The binder covered a mixed surface on its target, a type II toxin-antitoxin system RelE/ParE family toxin from Chromatiaceae. A strand with accessible backbone lay beside helices bearing aliphatic side chains, with charged residues among them.

Target sequence: MTKLVISASARRDIAGALQHSGKRWGEKQRRHYRLLIENALGDLLDIPEPPASRARDEIRPGIRTFHIARRGHPARHLIVYRVAPDGIIQVIRLLHDAMELSRAILDISDEK

The starting design was a helical minibinder of 94 residues: SKEEAEEIAALLRDLKRKGKNPDNLEDLAEMVLENVKFKGLSEEDKEKYIKVLKEKPGGMSPEEFQKLPDEEKVRKLAKQAIVLFQLGPDYLAQ

Folding the sequences together gives this model.
């Protein structure tokens, strides 16, 4: 079974996105958004490089993004992750799709 | 994978051997959590994970989930459990 590890930064990103969703759109939408995030993470366990994911080597070698939106379920976040040489999915961040990825990804070095 | 398929088949065989029903969502969820071998899992945390797994098994409605082949049920629950464990018990409490 492919393994997955979620960084402390990614866990904080997820908590923040859910808090924001709940404040803006209510608890029902927060739960829906939570399910979208969980399902997207599960998809990476199924296929570490799904067709809808994108390589972002121009930012850092091995970095990929995978948007959490699905048909009929709009969302504004993408998972920033890497597939380690041993096959483990390393979830680095959950970022808003309007964010500058190069700057946001540099911040993760402080979370080691 | 070939090893994953063998693991899933053995789990289903053990479930049936113990007189448990693969259509029983709680039986499946308990078996999956025990097999994924999350060390340090308290009984309180285990019940939190089971509650979430029963509410939206495999990320879908229980009715849709029950239509899946037994092997797919186990596969989806195991992946869901891995994700939930990595998010942690504080996440489940929210």
């Amino acid at each position: 079974m492919t393994k997955l590890v979620i960084s402390a930064s990614a866990r904080r990103d997820i908590a923040g996105a859910l808090q924001h969703s709940g404040k803006r759109w209510g608890e029902k939408q927060r739960r829906h958004y939570r399910l979208l995030i969980e399902n997207a993470l599960g998809d990476l366990l199924d296929i570490p490089e799904p067709p809808a994911s994108r390589a972002r080597d121009e930012i850092r070698p091995g970095i990929r993004t995978f948007h959490i939106a699905r048909r009929g379920h709009p969302a504004r976040h993408l998972i920033v992750y890497r597939v380690a040489p041993d096959g483990i999915i390393q979830v680095i961040r959950l970022l808003h799709d309007a964010m500058e990825l190069s700057r946001a990804i540099l911040d993760i070095s402080d979370e080691k | 994978s070939k090893e994953e398929a063998e693991e899933i088949a053995a789990l289903l065989r053990d479930l049936k051997r113990k007189g448990k029903n693969p259509d029983n969502l709680e039986d499946l969820a308990e078996m999956v959590l025990e097999n994924v071998k999350f060390k340090g899992l308290s009984e309180e945390d285990k019940e939190k994970y089971i509650k979430v797994l029963k509410e939206k098994p495999g990320g879908m409605s229980p009715e849709e989930f029950q239509k899946l082949p037994d092997e797919e049920k186990v596969r989806k629950l195991a992946k869901q459990a891995i994700v939930l464990f990595q998010l942690g018990p504080d996440y489940l409490a929210q």

All structures were computed rather than measured, and each change in binding reflects how a structure prediction model judged that variant's interface.

Helix 5 of the binder supplied most of the initial contacts. Its Lys79, Ile82, Val83 and Leu84 lay along target Glu38, Leu41, Leu45 and Asp46, while its Gln86 and Leu87 met the strand. In helix 6, binder Tyr91 rested against target Leu18, Arg34 and Glu38. Each variant was made by mutating the working design, meaning the best binder up to that point, and was compared with it.

## Positions 52 and 94

Mutating valine 52 to alanine and glutamine 94 to phenylalanine left predicted binding essentially unchanged. At the binder's C-terminus, Phe94 kept the backbone hydrogen bond to target Arg30 and added packing against Ala15, Leu18 and Gln19. Binder Ala52 grazed target Arg34, which also gained a hydrogen bond to the backbone of binder Leu92. These additions brought no net advantage, and neither mutation was kept.

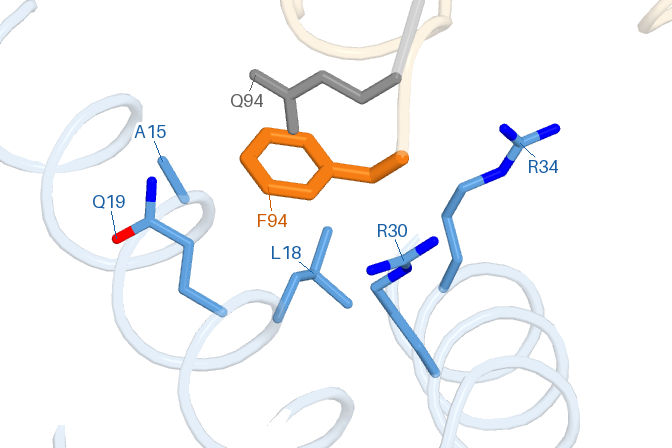
Glutamine 94 to phenylalanine, with the old side chain in gray, the new in orange, and target Ala15, Leu18, Gln19 and Arg30 in blue. Dashes in these pictures mark polar contacts in a single prediction; only those that persist from model to model count as bonds in the text.

## Positions 58, 59, 87 and 91

A variant combining glycine 58 to alanine, glycine 59 to arginine, leucine 87 to phenylalanine and tyrosine 91 to phenylalanine came out far behind in the prediction. Lacking a hydroxyl, binder Phe91 lost the hydrogen bond to target Glu38 and exchanged its former packing for Ala15. Binder Phe87 left target Ile6 for Ile14, Glu38 and Leu41. This rearrangement may have outweighed a new hydrogen bond from binder Arg59, in a loop, to target Asn39.

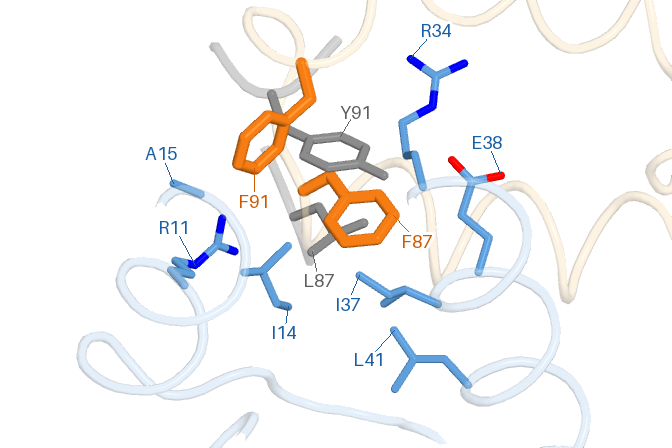
Tyrosine 91 to phenylalanine and leucine 87 to phenylalanine, with target Ile14, Ala15, Glu38 and Leu41.

## Positions 79 and 83

Lysine 79 to phenylalanine with valine 83 to leucine was predicted to diminish binding sharply. Binder Phe79 still lay against target Leu45 and Asp46 but could not form lysine's salt bridge to the latter. Binder Leu83 reached beyond target Leu41 to Leu4 and Leu45. The broader packing did not help, possibly because helix 5 accommodated these two bulkier side chains poorly.

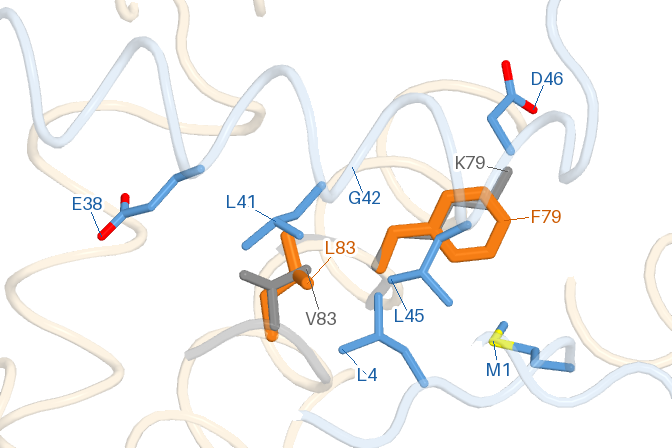
Valine 83 to leucine and lysine 79 to phenylalanine, with target Leu4, Leu41, Leu45 and Asp46.

## Positions 79 and 87

With lysine 79 to isoleucine and leucine 87 to alanine, the design came out behind in the prediction. Binder Ile79 contacted target Gly42, Leu45 and Asp46 without a salt bridge, while Ala87 only brushed target Ile6 and Arg11. Losing leucine's hydrophobic cover of the strand was a plausible cost, although the pairing prevented attribution.

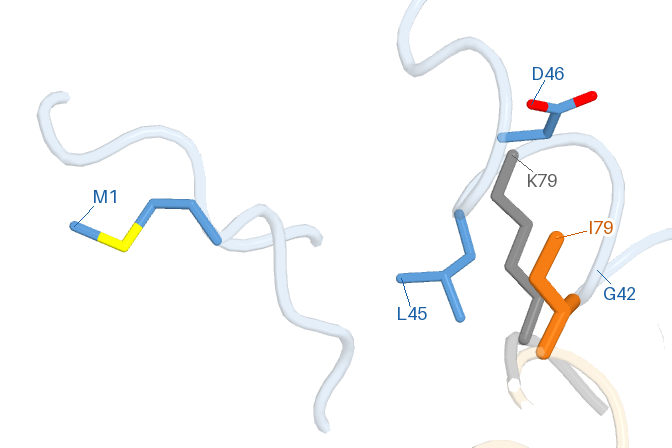
Lysine 79 to isoleucine beside target Gly42, Leu45 and Asp46.

## Positions 4 and 87

Predicted binding fell steeply after glutamate 4 to aspartate and leucine 87 to glutamine. The original residues had rested on target Met1 and Ile6, respectively, but the variant could not be placed reliably, so its contacts were unknown. A polar amide was probably a poor substitute for leucine against an aliphatic partner.

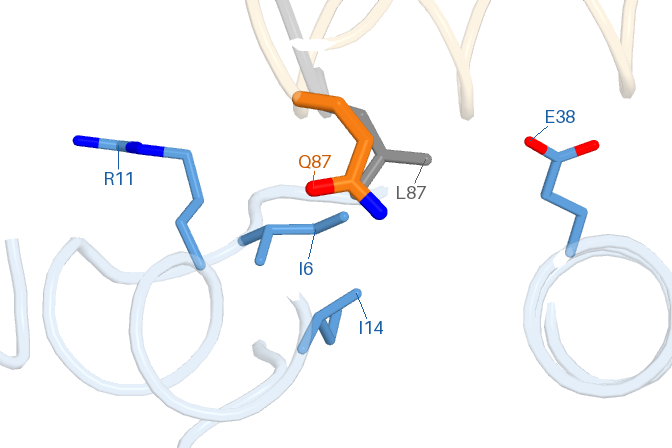
Leucine 87 to glutamine, with target Ile6, Arg11, Ile14 and Glu38.

## Positions 4 and 83

Glutamate 4 to glutamine and valine 83 to glutamate put the design far behind in the prediction. The model found no dependable arrangement for the complex. Binder Val83 had sat against target Leu41, where burying a carboxylate would be expected to be costly, though a contribution from position 4 could not be excluded.

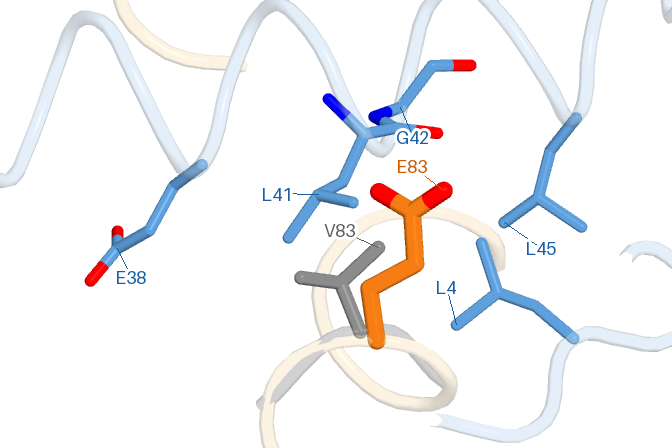
Valine 83 to glutamate, with the variant laid onto the earlier design's pose near target Leu4, Leu41 and Leu45.

## Positions 78 and 84

Changing alanine 78 to serine and leucine 84 to methionine greatly diminished predicted binding. Binder Ser78, like alanine, made only glancing contact with target Met1. Binder Met84 failed to retain leucine's packing against target Glu38, and binder Lys56 lost target Leu35. The more flexible methionine may have supported this side of helix 5 less well, or serine may have weakened the helix itself.

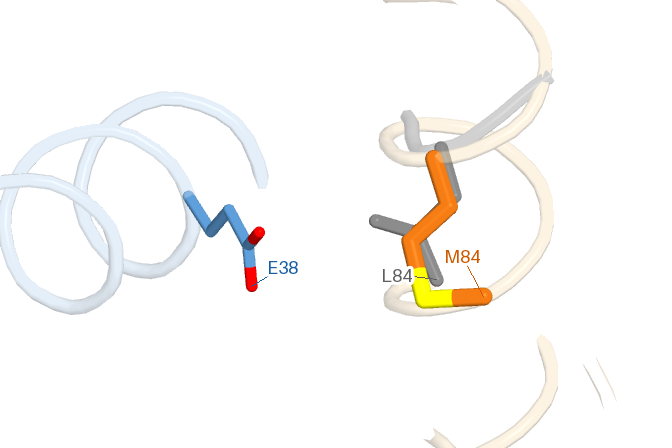
Leucine 84 to methionine, with target Glu38.

## Positions 83 and 85

Valine 83 to isoleucine with phenylalanine 85 to leucine was predicted to boost binding. Binder Ile83 preserved valine's beta branching and, with an extra carbon, spanned target Leu41 and Leu45. Position 85 made no lasting target contact in either form. Elsewhere, binder Gln94 gained target Ala15, and binder Lys56 lost target Leu35. Better filling of the leucine patch seemed the likeliest explanation, but it was not isolated. Both mutations entered the working design.

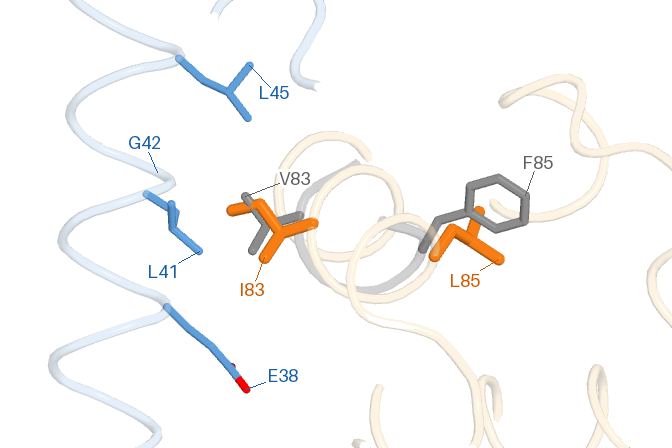
Valine 83 to isoleucine and phenylalanine 85 to leucine, with target Leu41 and Leu45.

## Positions 46 and 86

The variant carrying lysine 46 to tyrosine and glutamine 86 to tyrosine came out far behind in the prediction. Position 46, in helix 3, stayed out of the interface. Binder Tyr86 still lay along target Leu4, Val5 and Ile6, and its backbone bonded to target Arg11, but glutamine's hydrogen bond to the Ile6 backbone was gone. Packing alone was apparently no replacement for that bond.

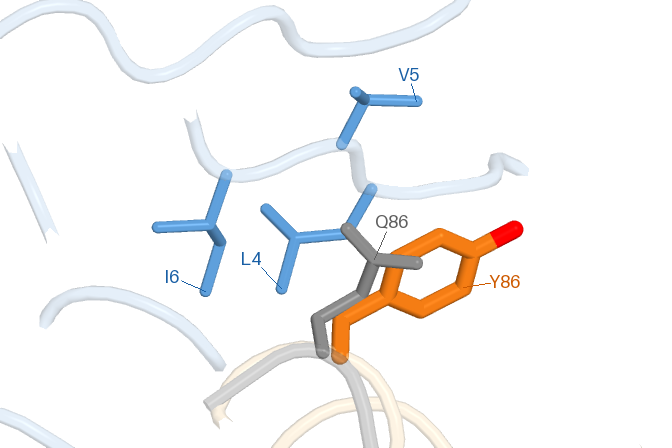
Glutamine 86 to tyrosine beside target Leu4, Val5 and Ile6.

## Positions 7 and 91

Glutamate 7 to arginine and tyrosine 91 to histidine were together predicted to diminish binding substantially. Position 7 remained at the fringe of target Met1. Binder Tyr91 had contacted target Ile14, Leu18, Arg34 and Glu38, whereas the shorter histidine lay against Ile14 and Ala15 and bonded to Arg34 through its own backbone. As with phenylalanine, the hydrogen bond to target Glu38 disappeared, suggesting that tyrosine's reach and hydroxyl mattered.

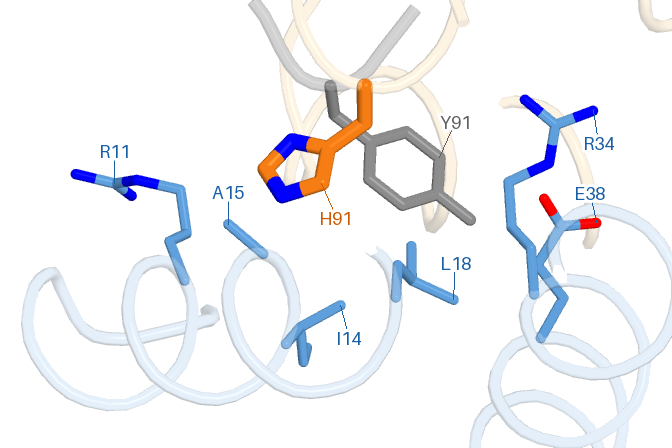
Tyrosine 91 to histidine, with target Ile14, Ala15, Leu18, Arg34 and Glu38.

## Positions 35 and 79

With asparagine 35 to lysine and lysine 79 to histidine, the design came out ahead in the prediction. Binder His79 kept contact with target Leu45 but gave up the salt bridge to Asp46, so that bridge was evidently dispensable. Binder position 35, in helix 2, had no stable target partner before or after, and binder Tyr91 and Gln94 both lost some packing. The contacts did not explain the gain. Both mutations were carried forward.

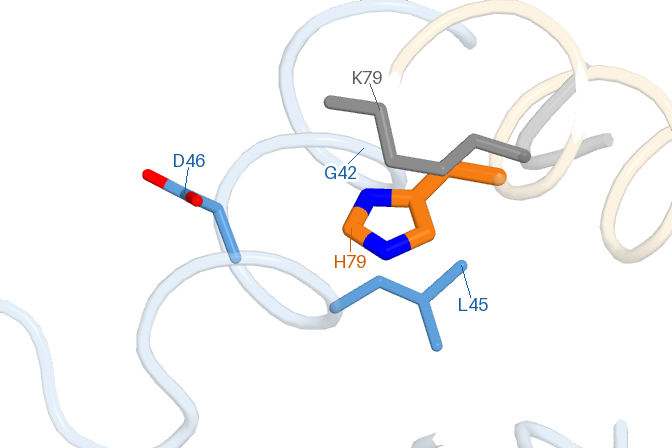
Lysine 79 to histidine beside target Gly42, Leu45 and Asp46.

## Positions 4, 56, 82 and 86

Combining glutamate 4 to glutamine, lysine 56 to arginine, isoleucine 82 to phenylalanine and glutamine 86 to histidine caused a large drop in predicted binding. Binder Gln4 and Arg56 made only marginal contacts, while Phe82 exchanged target Leu45 for Lys3 and Leu4. Binder His86 hydrogen-bonded to the backbone of target Leu4 instead of Ile6. The altered fit along the strand may have been responsible.

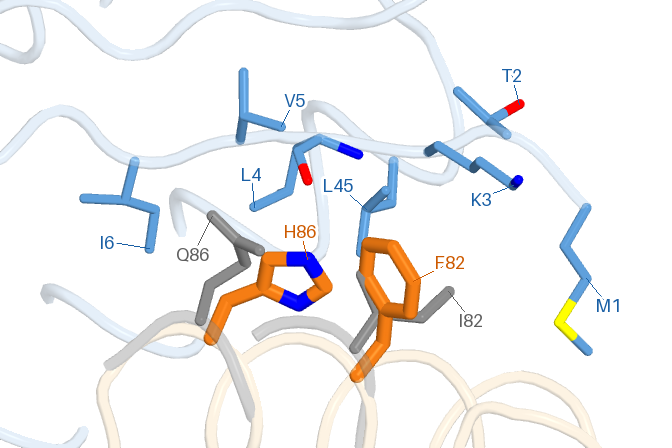
Glutamine 86 to histidine and isoleucine 82 to phenylalanine, with target Lys3, Leu4, Ile6 and Leu45.

## Positions 33, 79, 86 and 87

Leucine 33 to isoleucine, histidine 79 to isoleucine, glutamine 86 to tyrosine and leucine 87 to alanine left the design far behind in the prediction. No trustworthy placement emerged. Binder Leu33 had been outside the interface, but the other residues had engaged target Leu45 and the strand, so several supports were probably disturbed at once.

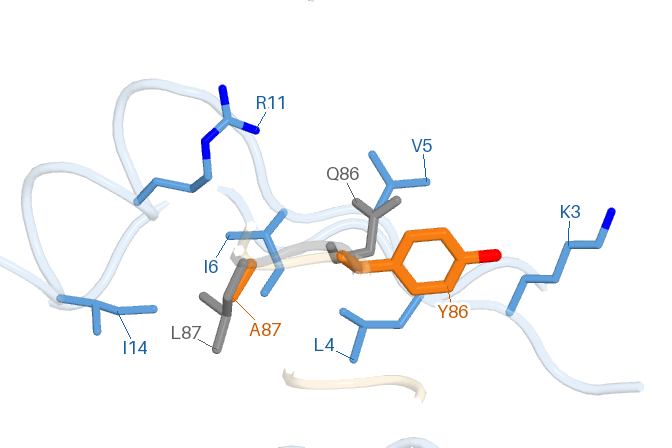
Glutamine 86 to tyrosine and leucine 87 to alanine, with target Lys3, Leu4, Val5 and Ile6.

## Positions 56 and 93

Lysine 56 to phenylalanine with alanine 93 to glutamate came out about level in the prediction. In the binder's loop, Phe56 settled against target Leu35, which lysine had only skimmed. Binder Glu93 stayed clear of the target, as alanine had, and Tyr91 regained target Leu18. Although the ring suited its hydrophobic partner, the working design was left as it was.

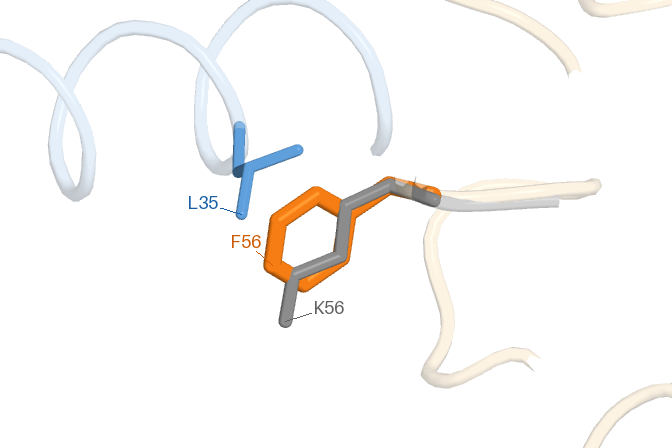
Lysine 56 to phenylalanine beside target Leu35.

## Positions 86 and 92

Mutating glutamine 86 to tyrosine and leucine 92 to glutamate was predicted to diminish binding severely. The binder shifted, with its Tyr86 bonding to the backbone of target Leu4 instead of Ile6, and its Leu87 leaving target Ile6 for Ile14 and Arg34. Binder Tyr91 and position 92 both lost touch with target Arg34. This was consistent with glutamine holding the binder in register, though the new charge could also have contributed.

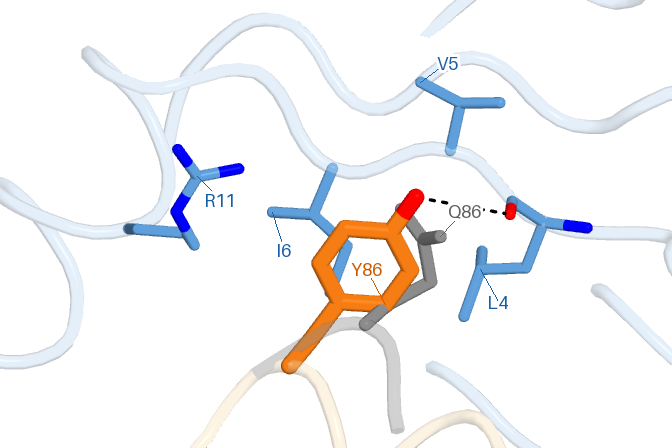
Glutamine 86 to tyrosine, with target Leu4, Val5, Ile6 and Arg11.

## Positions 36 and 61

Predicted binding held roughly steady after valine 36 to leucine and serine 61 to proline. Binder Leu36, in helix 2, lost valine's faint contact with target Met1, and loop position 61 remained outside the interface. Binder His79 gained a hydrogen bond to target Asp46, and binder Tyr91 recovered target Leu18, without evident benefit. The variant was not adopted.

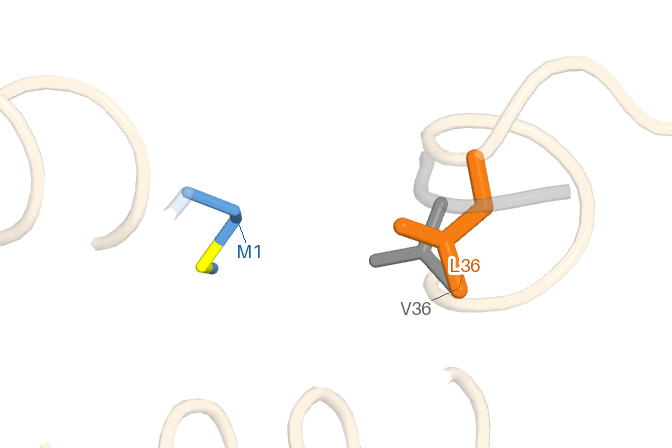
Valine 36 to leucine, with target Met1.

## Positions 86 and 87

The pair glutamine 86 to tyrosine and leucine 87 to alanine came out far behind in the prediction. The complex was too uncertain for contacts to be assigned. Both original residues had held target Ile6, so replacing them probably removed the binder's grip on the strand, even with its Leu33 and His79 intact.

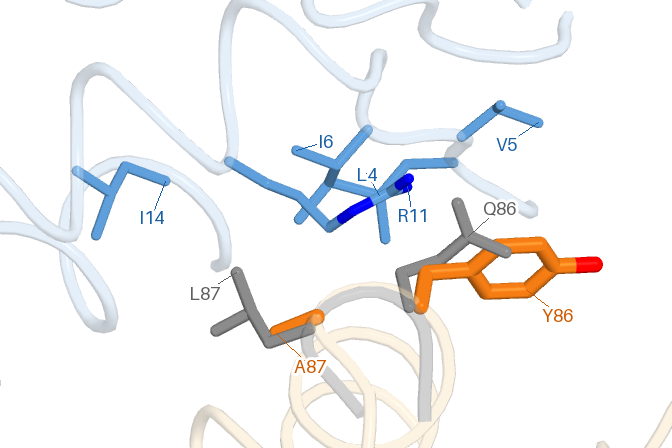
Glutamine 86 to tyrosine and leucine 87 to alanine, with target Leu4, Val5, Ile6 and Ile14.

## Positions 56, 61, 74 and 93

Together, lysine 56 to phenylalanine, serine 61 to proline, valine 74 to alanine and alanine 93 to glutamate were predicted to boost binding. Binder Phe56 again covered target Leu35, and the backbone of binder Gly59 gained a hydrogen bond to target Asn39. The other mutated positions had no persistent target contact before or after. Only Ala74, in helix 5, had not already appeared in a neutral variant, but its effect could not be separated from that of the combination, which may have seated the loop better. All four mutations were retained.

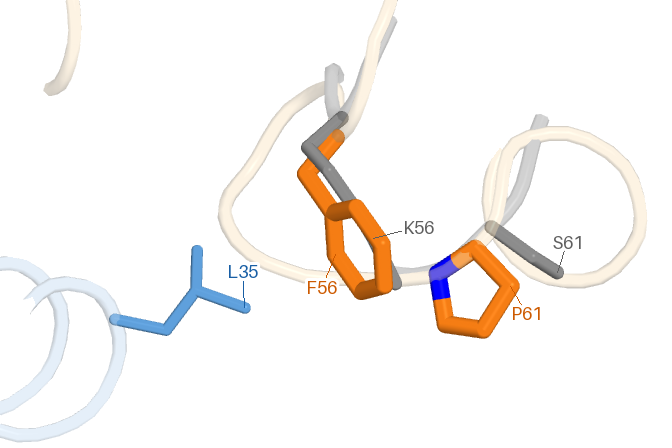
Lysine 56 to phenylalanine and serine 61 to proline, with target Leu35.

## Positions 83 and 86

Isoleucine 83 to lysine with glutamine 86 to asparagine strongly diminished predicted binding. The binder adopted a different pose, in which its Lys83 had no stable partner in place of target Leu41 and Leu45. Binder Asn86 left the original strand for target His77, Leu94, Leu95 and His96. A charge at the leucine patch and a shorter amide at the strand probably made the original site unfavorable.

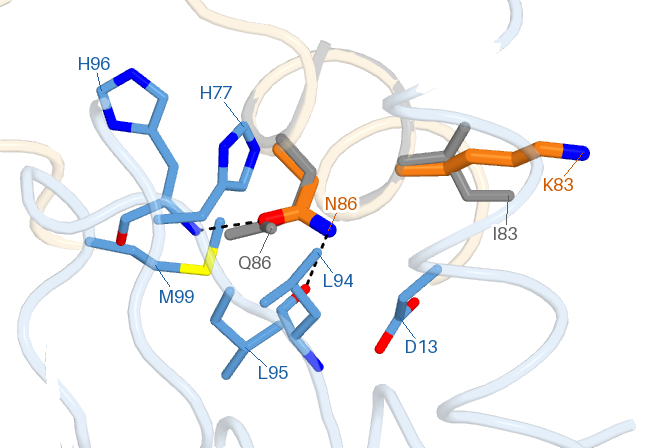
Glutamine 86 to asparagine and isoleucine 83 to lysine, with the old binder laid onto the new pose near target His77, Leu94, Leu95 and His96.

## The resulting design and the target's preferences

The best design overall came from the variant at positions 56, 61, 74 and 93. It differed from the start by Lys35, Phe56, Pro61, Ala74, His79, Ile83, Leu85 and Glu93, and came out far ahead of it in the prediction, with a confidently modelled interface.

Final sequence: SKEEAEEIAALLRDLKRKGKNPDNLEDLAEMVLEKVKFKGLSEEDKEKYIKVLKEFPGGMPPEEFQKLPDEEKARKLAHQAIILLQLGPDYLEQ

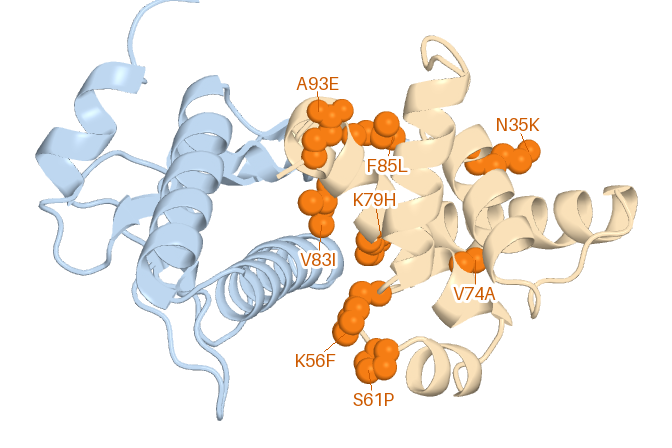
The whole final complex, with the target in pale blue, the binder in pale orange and side chains that differ from the start as orange spheres.

The predictions favored an aliphatic center flanked by well-placed hydrogen bonds. At the center, binder Ile83 fitted target Leu41 and Leu45, and binder Leu87 covered target Ile6. On one side, the amide of binder Gln86 reached the backbone of target Ile6. On the other, binder Tyr91 laid its ring against target Leu18 and Arg34 and hydrogen-bonded to Glu38.

The rim allowed more latitude. The favored design placed binder His79 against target Leu45 and Asp46, binder Phe56 on target Leu35, and binder Glu7 and Ile82 on target Met1. Its Glu4 and Arg75 formed salt bridges with target Lys3 and Asp46, respectively, while the backbones of its Gly59 and Gln94 bonded to target Asn39 and Arg30.

Because mutations were always made in groups, preferences at single positions remained inferences. Within that limit, the predictions favored keeping binder Leu84, Gln86, Leu87 and Tyr91, with a beta-branched hydrophobic residue at 83. They argued against a charge at 83, a polar, very small or aromatic residue at 87, and substitutions at 86 or 91 that gave up the hydrogen bonds to target Ile6 and Glu38.